User: How does an antibody grip a surface where acidic and basic side chains sit among aromatic and aliphatic ones? That is the problem posed by this site on a Cro/Cl family transcriptional regulator.

The target sequence is: MTDKELIKKLGGAKILGKYLGLKNPHQTVGNWGRRGIPARVRLDYPELFQTDSPPNLNVVQKKESQNGE

The starting Fv is: VH: QVQLQQPGAELVKPGASVKLSCKASGYTFTLYPMNWVKQRPGQGLEWIGNIDPKNGATHYNEKFKNKATLTVDTSSSTAYMQLSSLTSDDSAVYYCANLYPKFDYWGQGTLVTVSA VL: DIVMTQAAPSVPVTPGESVSISCRSSKSLLDEYLNNALYWFLQRPGQSPQLLIYRASKRFSGVPDRFSGSGSGTAFTLRISRVEAEDVGVYYCLQSLDFTFTFGAGTKLELK

In silico complex, binder last:
Amino acid sequence: MTDKELIKKLGGAKILGKYLGLKNPHQTVGNWGRRGIPARVRLDYPELFQTDSPPNLNVVQKKESQNGE
Amino acid sequence: QVQLQQPGAELVKPGASVKLSCKASGYTFTLYPMNWVKQRPGQGLEWIGNIDPKNGATHYNEKFKNKATLTVDTSSSTAYMQLSSLTSDDSAVYYCANLYPKFDYWGQGTLVTVSA
Amino acid sequence: DIVMTQAAPSVPVTPGESVSISCRSSKSLLDEYLNNALYWFLQRPGQSPQLLIYRASKRFSGVPDRFSGSGSGTAFTLRISRVEAEDVGVYYCLQSLDFTFTFGAGTKLELK
């Protein structure tokens, strides 16, 4: 699985960027799809990048938004 | 429920070694490296080192490189820390912990008392 | 090695007031992608430490919004607005820049 495919599986640049708290998620995560996910990011978030079953963050964030109204 | 289970206390003699255990449950043990932290009575926290259960890779605080040895047993989801050549300065509470932005779990600590 | 300094060993506070706790690092903790590699922990009396703030300013899940972190590079601040009795304990900063971690010496929050 390529890093671009993994980013899509995690929910895409916007959703992943929101999970990580990035200021410019499309630019930053878009670069990761082309140049690779930084080692520091992989190490800090093993729940996303060190697993055979990456979560769908779109579902998790949608559920939290509905509960947090 | 995530738990990091540690024995409550160990009484050991100066010059001996002790092997402290930290049994993880409620999550995939190999997913998160395990950290160890020392706290002397009434004192602050000191990071000792960590170990990646996937490959056994370790990082140590230089202060503890010759005192602590970190290992894991993935079949029992247990991390270990061996403390060698014990002195009274080693009397402390020792925690295991994950220390991650989205995953913060600590054991309750093992009180090690080094006494003649 | 990165040295973490919390200059104040204790800070007295009256319940309902706000306080700030400072932490300095000997090296910039700024990371290109994830901002600052700086954590804040609270250890309440008789308890294990618990994470409050990661990456200098992000609250860990379940942490009340009266806790906030600020700062960048080498100087960091934890602010606690409307201090409650349950906020008593020792606050530690922790750097996580490389593969190693360093705690500050801690700052004890005491009620007057």

Model: It has to cover the nonpolar patches while giving nearby charges suitable partners. All structures and outcomes here are model predictions, untested by experiment. Numbering is sequential along each chain, with H: for heavy, L: for light and no prefix for the target. Each mutant is compared with the template, the best design so far.

User: What does L:Y33D + L:A37L do?

Model: Predicted affinity decreases. In the template's CDR-L1, L:Y33 rests against W32 and P38, while L:A37 grazes R40. Aspartate would put a charge against nonpolar rings, a plausible cost, but the mutant cannot be placed reliably and neither mutation is tested alone.

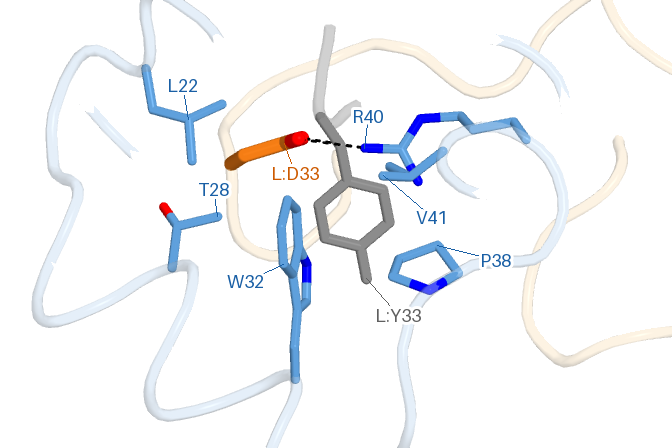
L:Y33D near W32 and P38, with the old side chain gray, the new one orange and target residues blue. Only one of the repeated predictions is pictured each time, with dashes for its possible hydrogen bonds; only those that persist from model to model count as bonds in the text.

User: And H:Y32H + H:K54G?

Model: This mutant is predicted to bind more weakly. H:Y32 in CDR-H1 lies against P46 and E47 and hydrogen-bonds to E47, whereas H:K54 in CDR-H2 only brushes Q50. The shorter histidine may not reach E47, though the new contacts are too uncertain to tell.

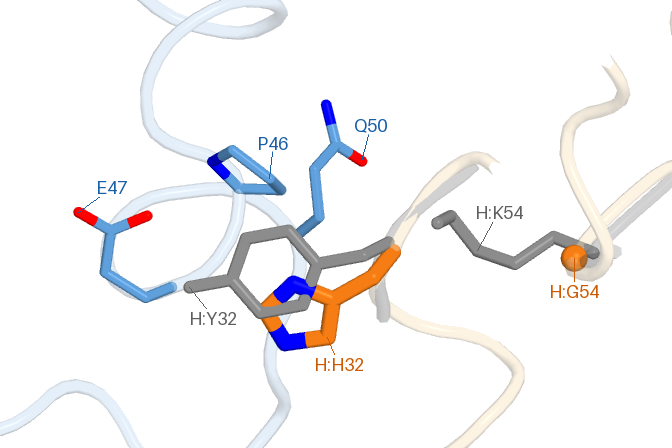
H:Y32H + H:K54G, laid onto the template's pose, near P46, E47 and Q50.

User: What about H:Y32D + L:D31E?

Model: The modelled interaction gets weaker, and no dependable pose emerges. Aspartate removes the ring covering P46 and could repel E47. L:D31E also lengthens the acid lying against R40, so the blame cannot be assigned.

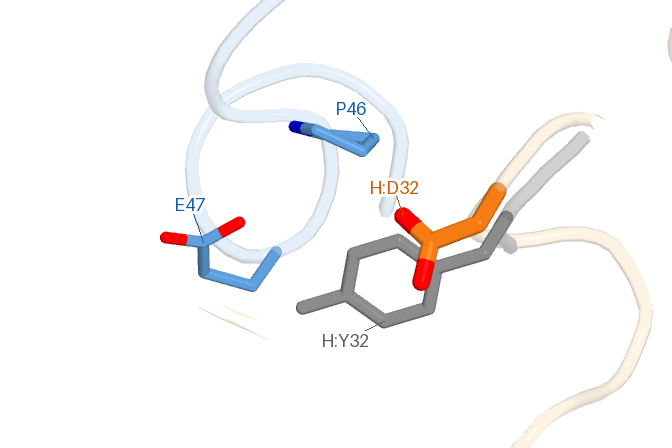
H:Y32D, laid onto the template's pose, beside P46 and E47.

User: How does L:D31H + L:A37I fare?

Model: Predicted affinity increases, and this becomes the template. Histidine keeps the aspartate's contact with R40, and isoleucine now leans on that arginine where alanine hardly reached it. L:Y33 gains T28 and L:F99 gains R40, while L:L34 loses D44. Enclosing R40 may matter more than placing an acid beside it, though the two mutations cannot be separated.

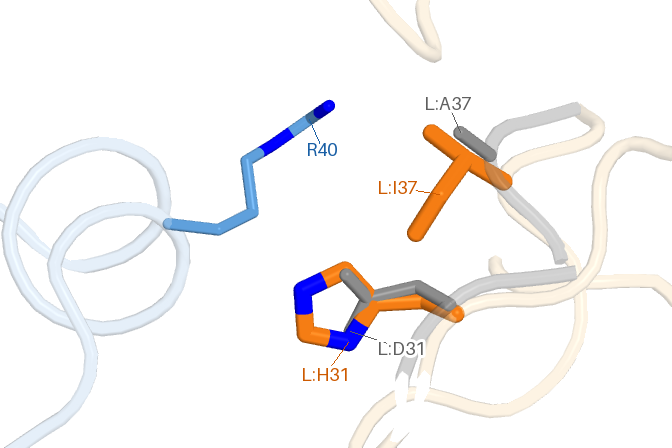
L:D31H + L:A37I around R40.

User: What happens with L:S96E?

Model: Predicted affinity decreases sharply. L:S96 in CDR-L3 hydrogen-bonds to R40 through both backbone and side chain. Glutamate might seem a natural partner for arginine, but it may be too long for this spot and could also repel D44. That is inference, since the mutant has no trustworthy pose.

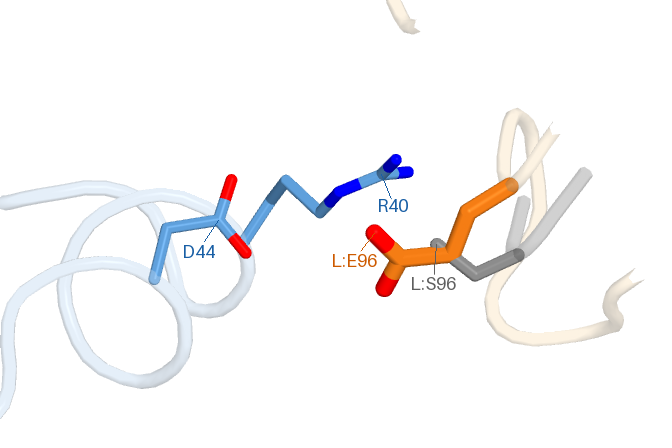
L:S96E near R40 and D44.

User: And L:K58F?

Model: It is predicted to bind much more tightly and is carried forward. The CDR-L2 lysine touches G21 and hydrogen-bonds to its backbone; phenylalanine keeps only the packing. Glycine leaves its backbone exposed, and a flat ring probably covers it better than a flexible, charged chain. The gain comes even though H:Y100 loses P46 and L:F99 loses R40.

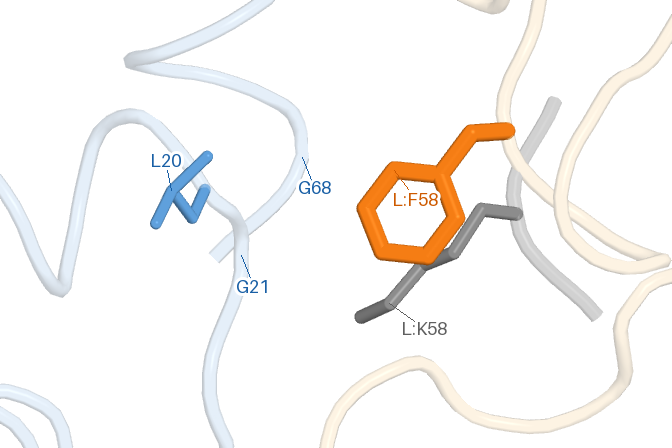
L:K58F beside L20 and G21.

User: What comes of H:Y100K + L:F60Y + L:S96T + L:L97R?

Model: The modelled interaction gets stronger, so all four enter the template. In CDR-H3, lysine keeps the tyrosine's contact with D44 and adds a hydrogen bond to the L43 backbone, bringing positive charge to an acidic area. L:T96 preserves the serine's bonds to R40, and position L:60 stays off the target. L:R97 gives up the leucine's backbone bond to R40 and sets a like charge near it, while H:K102 loses E47. H:K100 is a plausible source of the gain, but it is not isolated.

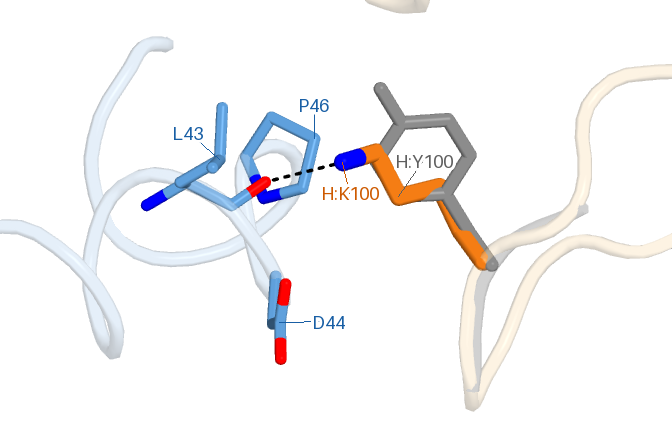
H:Y100K near L43, D44 and P46.

User: What does L:L34Y do?

Model: The mutant is predicted to bind far more weakly. The CDR-L1 leucine sits against R40, V41 and D44. Tyrosine keeps these, reaches Y45 and hydrogen-bonds to D44, but neighboring L:Y33 loses W32. The bigger ring may dislodge the loop, at a cost its added contacts do not repay.

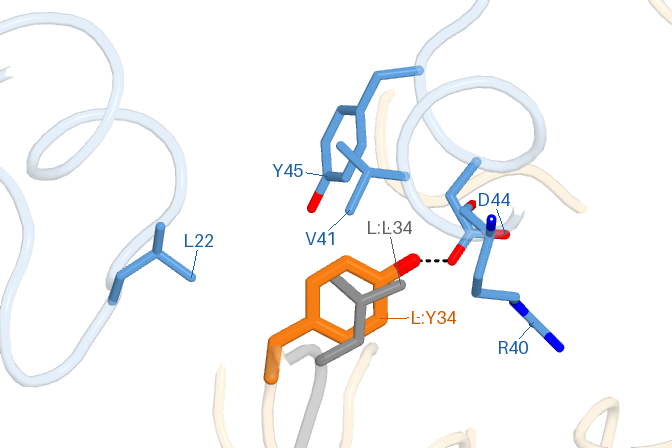
L:L34Y among R40, V41, D44 and Y45.

User: How about L:D98E + L:T100P?

Model: Predicted affinity is essentially unchanged, and the template stays. Neither CDR-L3 position makes lasting contact with the target, before or after.

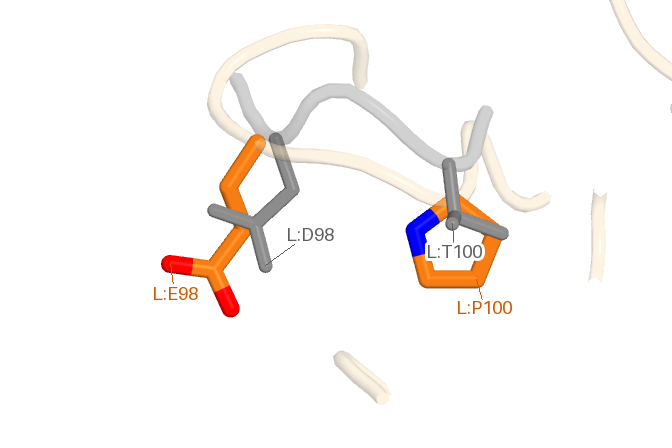
L:D98E + L:T100P, with no target residue close enough to draw.

User: And L:F99L?

Model: The modelled interaction stays about the same, so the mutation is not kept. L:F99 touches L43 in the starting design, but it has no stable target contact in this template, and neither does leucine.

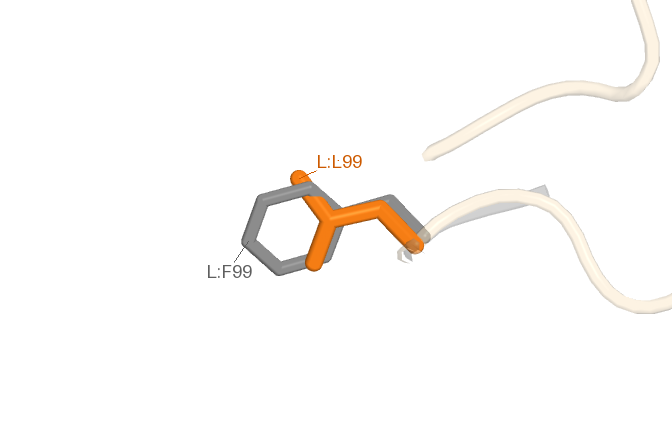
L:F99L, with no target residue within drawing range.

User: What is the effect of L:Y33N?

Model: Predicted affinity decreases. Tyrosine spans T28, W32 and P38, whereas asparagine reaches only W32, and H:Y32 also loses its packing with E47. Together with the earlier aspartate mutant, this suggests that a small polar side chain covers too little of the patch.

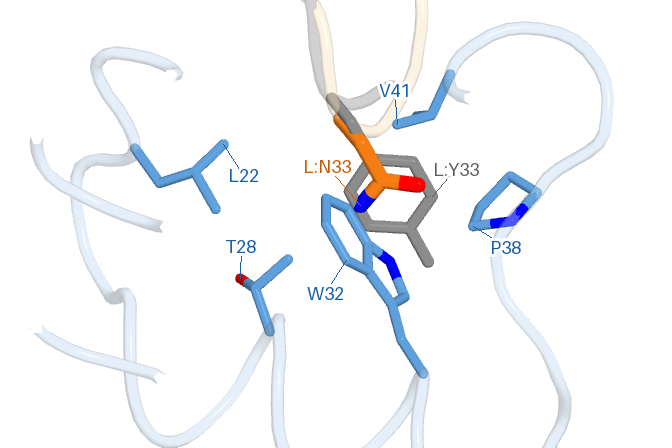
L:Y33N near T28, W32 and P38.

User: What about H:K100G + H:P101Q + L:Y33F + L:S61F?

Model: The modelled interaction gets much weaker, leaving the pose unresolved. Glycine removes the lysine that meets L43 and D44, and glutamine replaces the proline lying against D44 and Y45, so CDR-H3 may lose both grip and rigidity. L:S61 has no regular target contact to lose. L:Y33F keeps a ring, but this combination cannot show whether the hydroxyl matters.

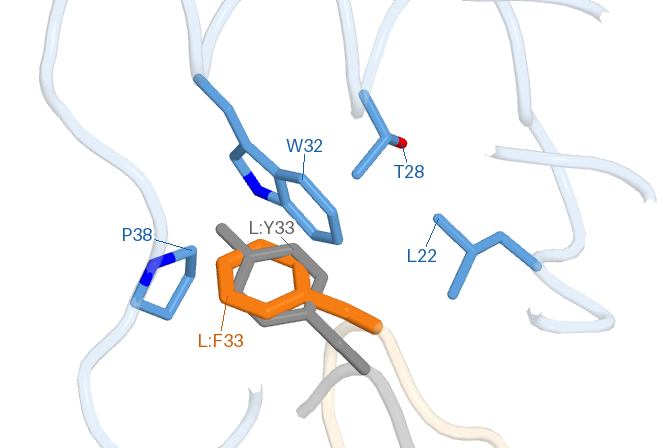
L:Y33F near T28, W32 and P38.

User: And H:K54Y + H:K100Q + L:L34I + L:R55E?

Model: Predicted affinity drops steeply. H:Y54 loses the hydrogen bond that lysine makes to Q50 in this template. H:Q100 loses the bond to the L43 backbone, and L:I34 only skims the residues that leucine fits against. In CDR-L2, L:E55 still bonds to Y45, but lacks the arginine's bond to the L20 backbone and brings negative charge near D44. L:Y33 also slips off T28 and W32, and H:L31 off Q50, while L:F99 regains L43. No single mutation can be blamed.

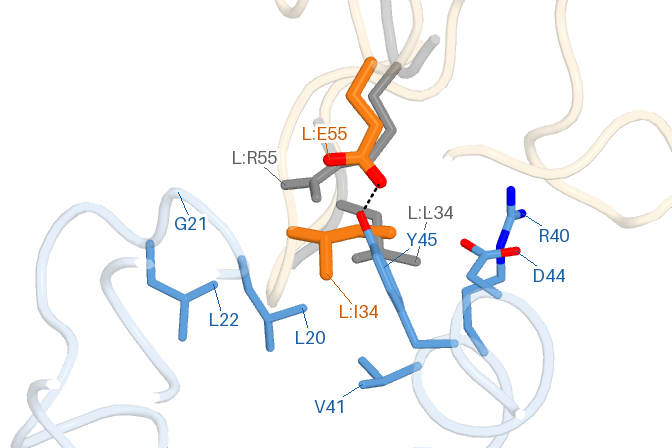
L:L34I + L:R55E near L20, R40, V41, D44 and Y45.

User: What happens with H:Y32R + H:P101V + L:L34Y + L:I37F?

Model: This one is predicted to bind much more weakly, and its position on the target is uncertain. It replaces the tyrosine at P46 and E47 and the proline at D44 and Y45, and enlarges both light-chain residues near R40 and D44. Crowding is plausible, as L:L34Y is already costly alone, but the others' shares are unknown.

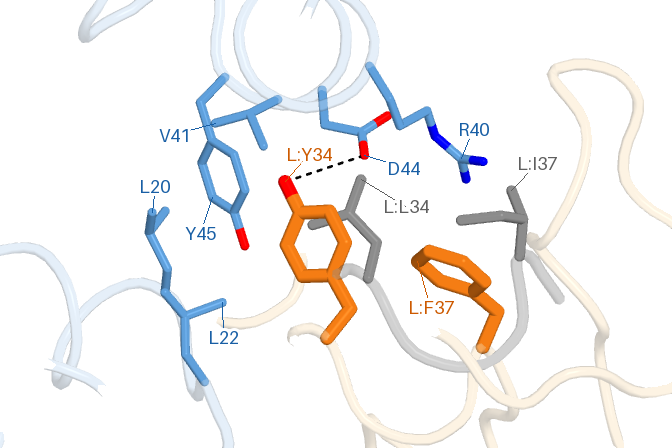
L:L34Y + L:I37F near R40, V41, D44 and Y45.

User: And L:R97I?

Model: Predicted affinity hardly moves, and the template keeps arginine. Isoleucine removes the like charge near R40 and restores the backbone hydrogen bond to it. The contacts do not explain why this brings no gain.

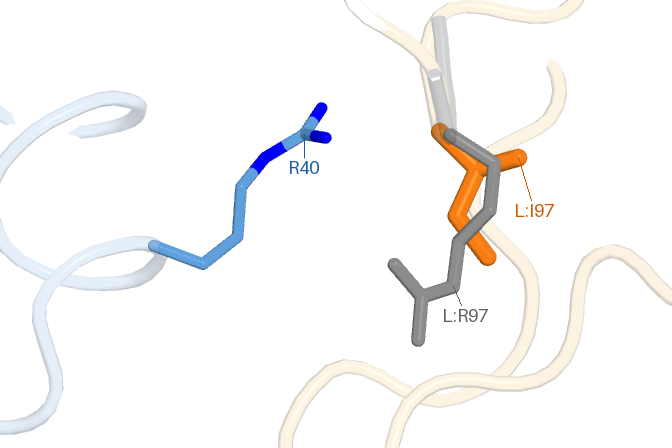
L:R97I beside R40.

User: Which design comes out best, and what does this target want?

Model: The best carries H:Y100K + L:D31H + L:A37I + L:K58F + L:F60Y + L:S96T + L:L97R. It has a confidently modelled interface and is predicted to bind far more tightly than the start.

Its sequence is: VH: QVQLQQPGAELVKPGASVKLSCKASGYTFTLYPMNWVKQRPGQGLEWIGNIDPKNGATHYNEKFKNKATLTVDTSSSTAYMQLSSLTSDDSAVYYCANLKPKFDYWGQGTLVTVSA VL: DIVMTQAAPSVPVTPGESVSISCRSSKSLLHEYLNNILYWFLQRPGQSPQLLIYRASFRYSGVPDRFSGSGSGTAFTLRISRVEAEDVGVYYCLQTRDFTFTFGAGTKLELK

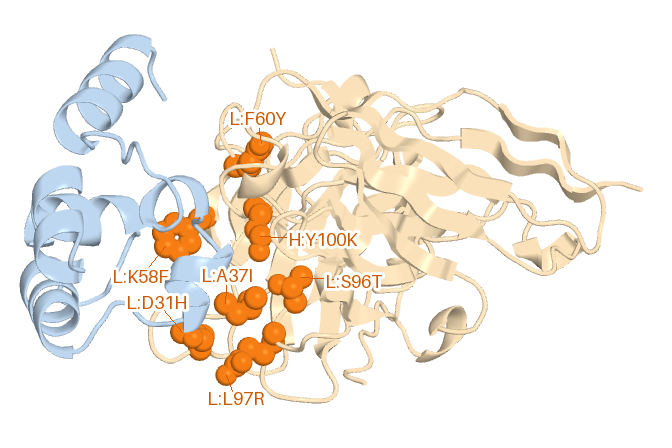
The final complex, with the target pale blue, the binder pale orange and side chains that differ from the start as orange spheres.

The predictions favor rings over the target's exposed nonpolar and backbone surfaces: phenylalanine at L:58 on G21, and tyrosine at L:33 across T28, W32 and P38. Around R40, they favor serine or threonine at L:96 and leucine at L:34, with L:H31 and L:I37 supported as a pair.

Along the stretch from L43 to E47, they favor H:Y32, H:K100, H:P101 and L:R55, which also bonds to the L20 backbone, although that evidence comes only from combined mutations. Positions L:97 to L:100 tolerate the changes tried.

The predictions argue against small polar residues at L:33, tyrosine at L:34, glutamate at L:96 and, less certainly, new acids facing D44 or E47. At this site, fit appears to count for more than an extra hydrogen bond or an obvious charge pair.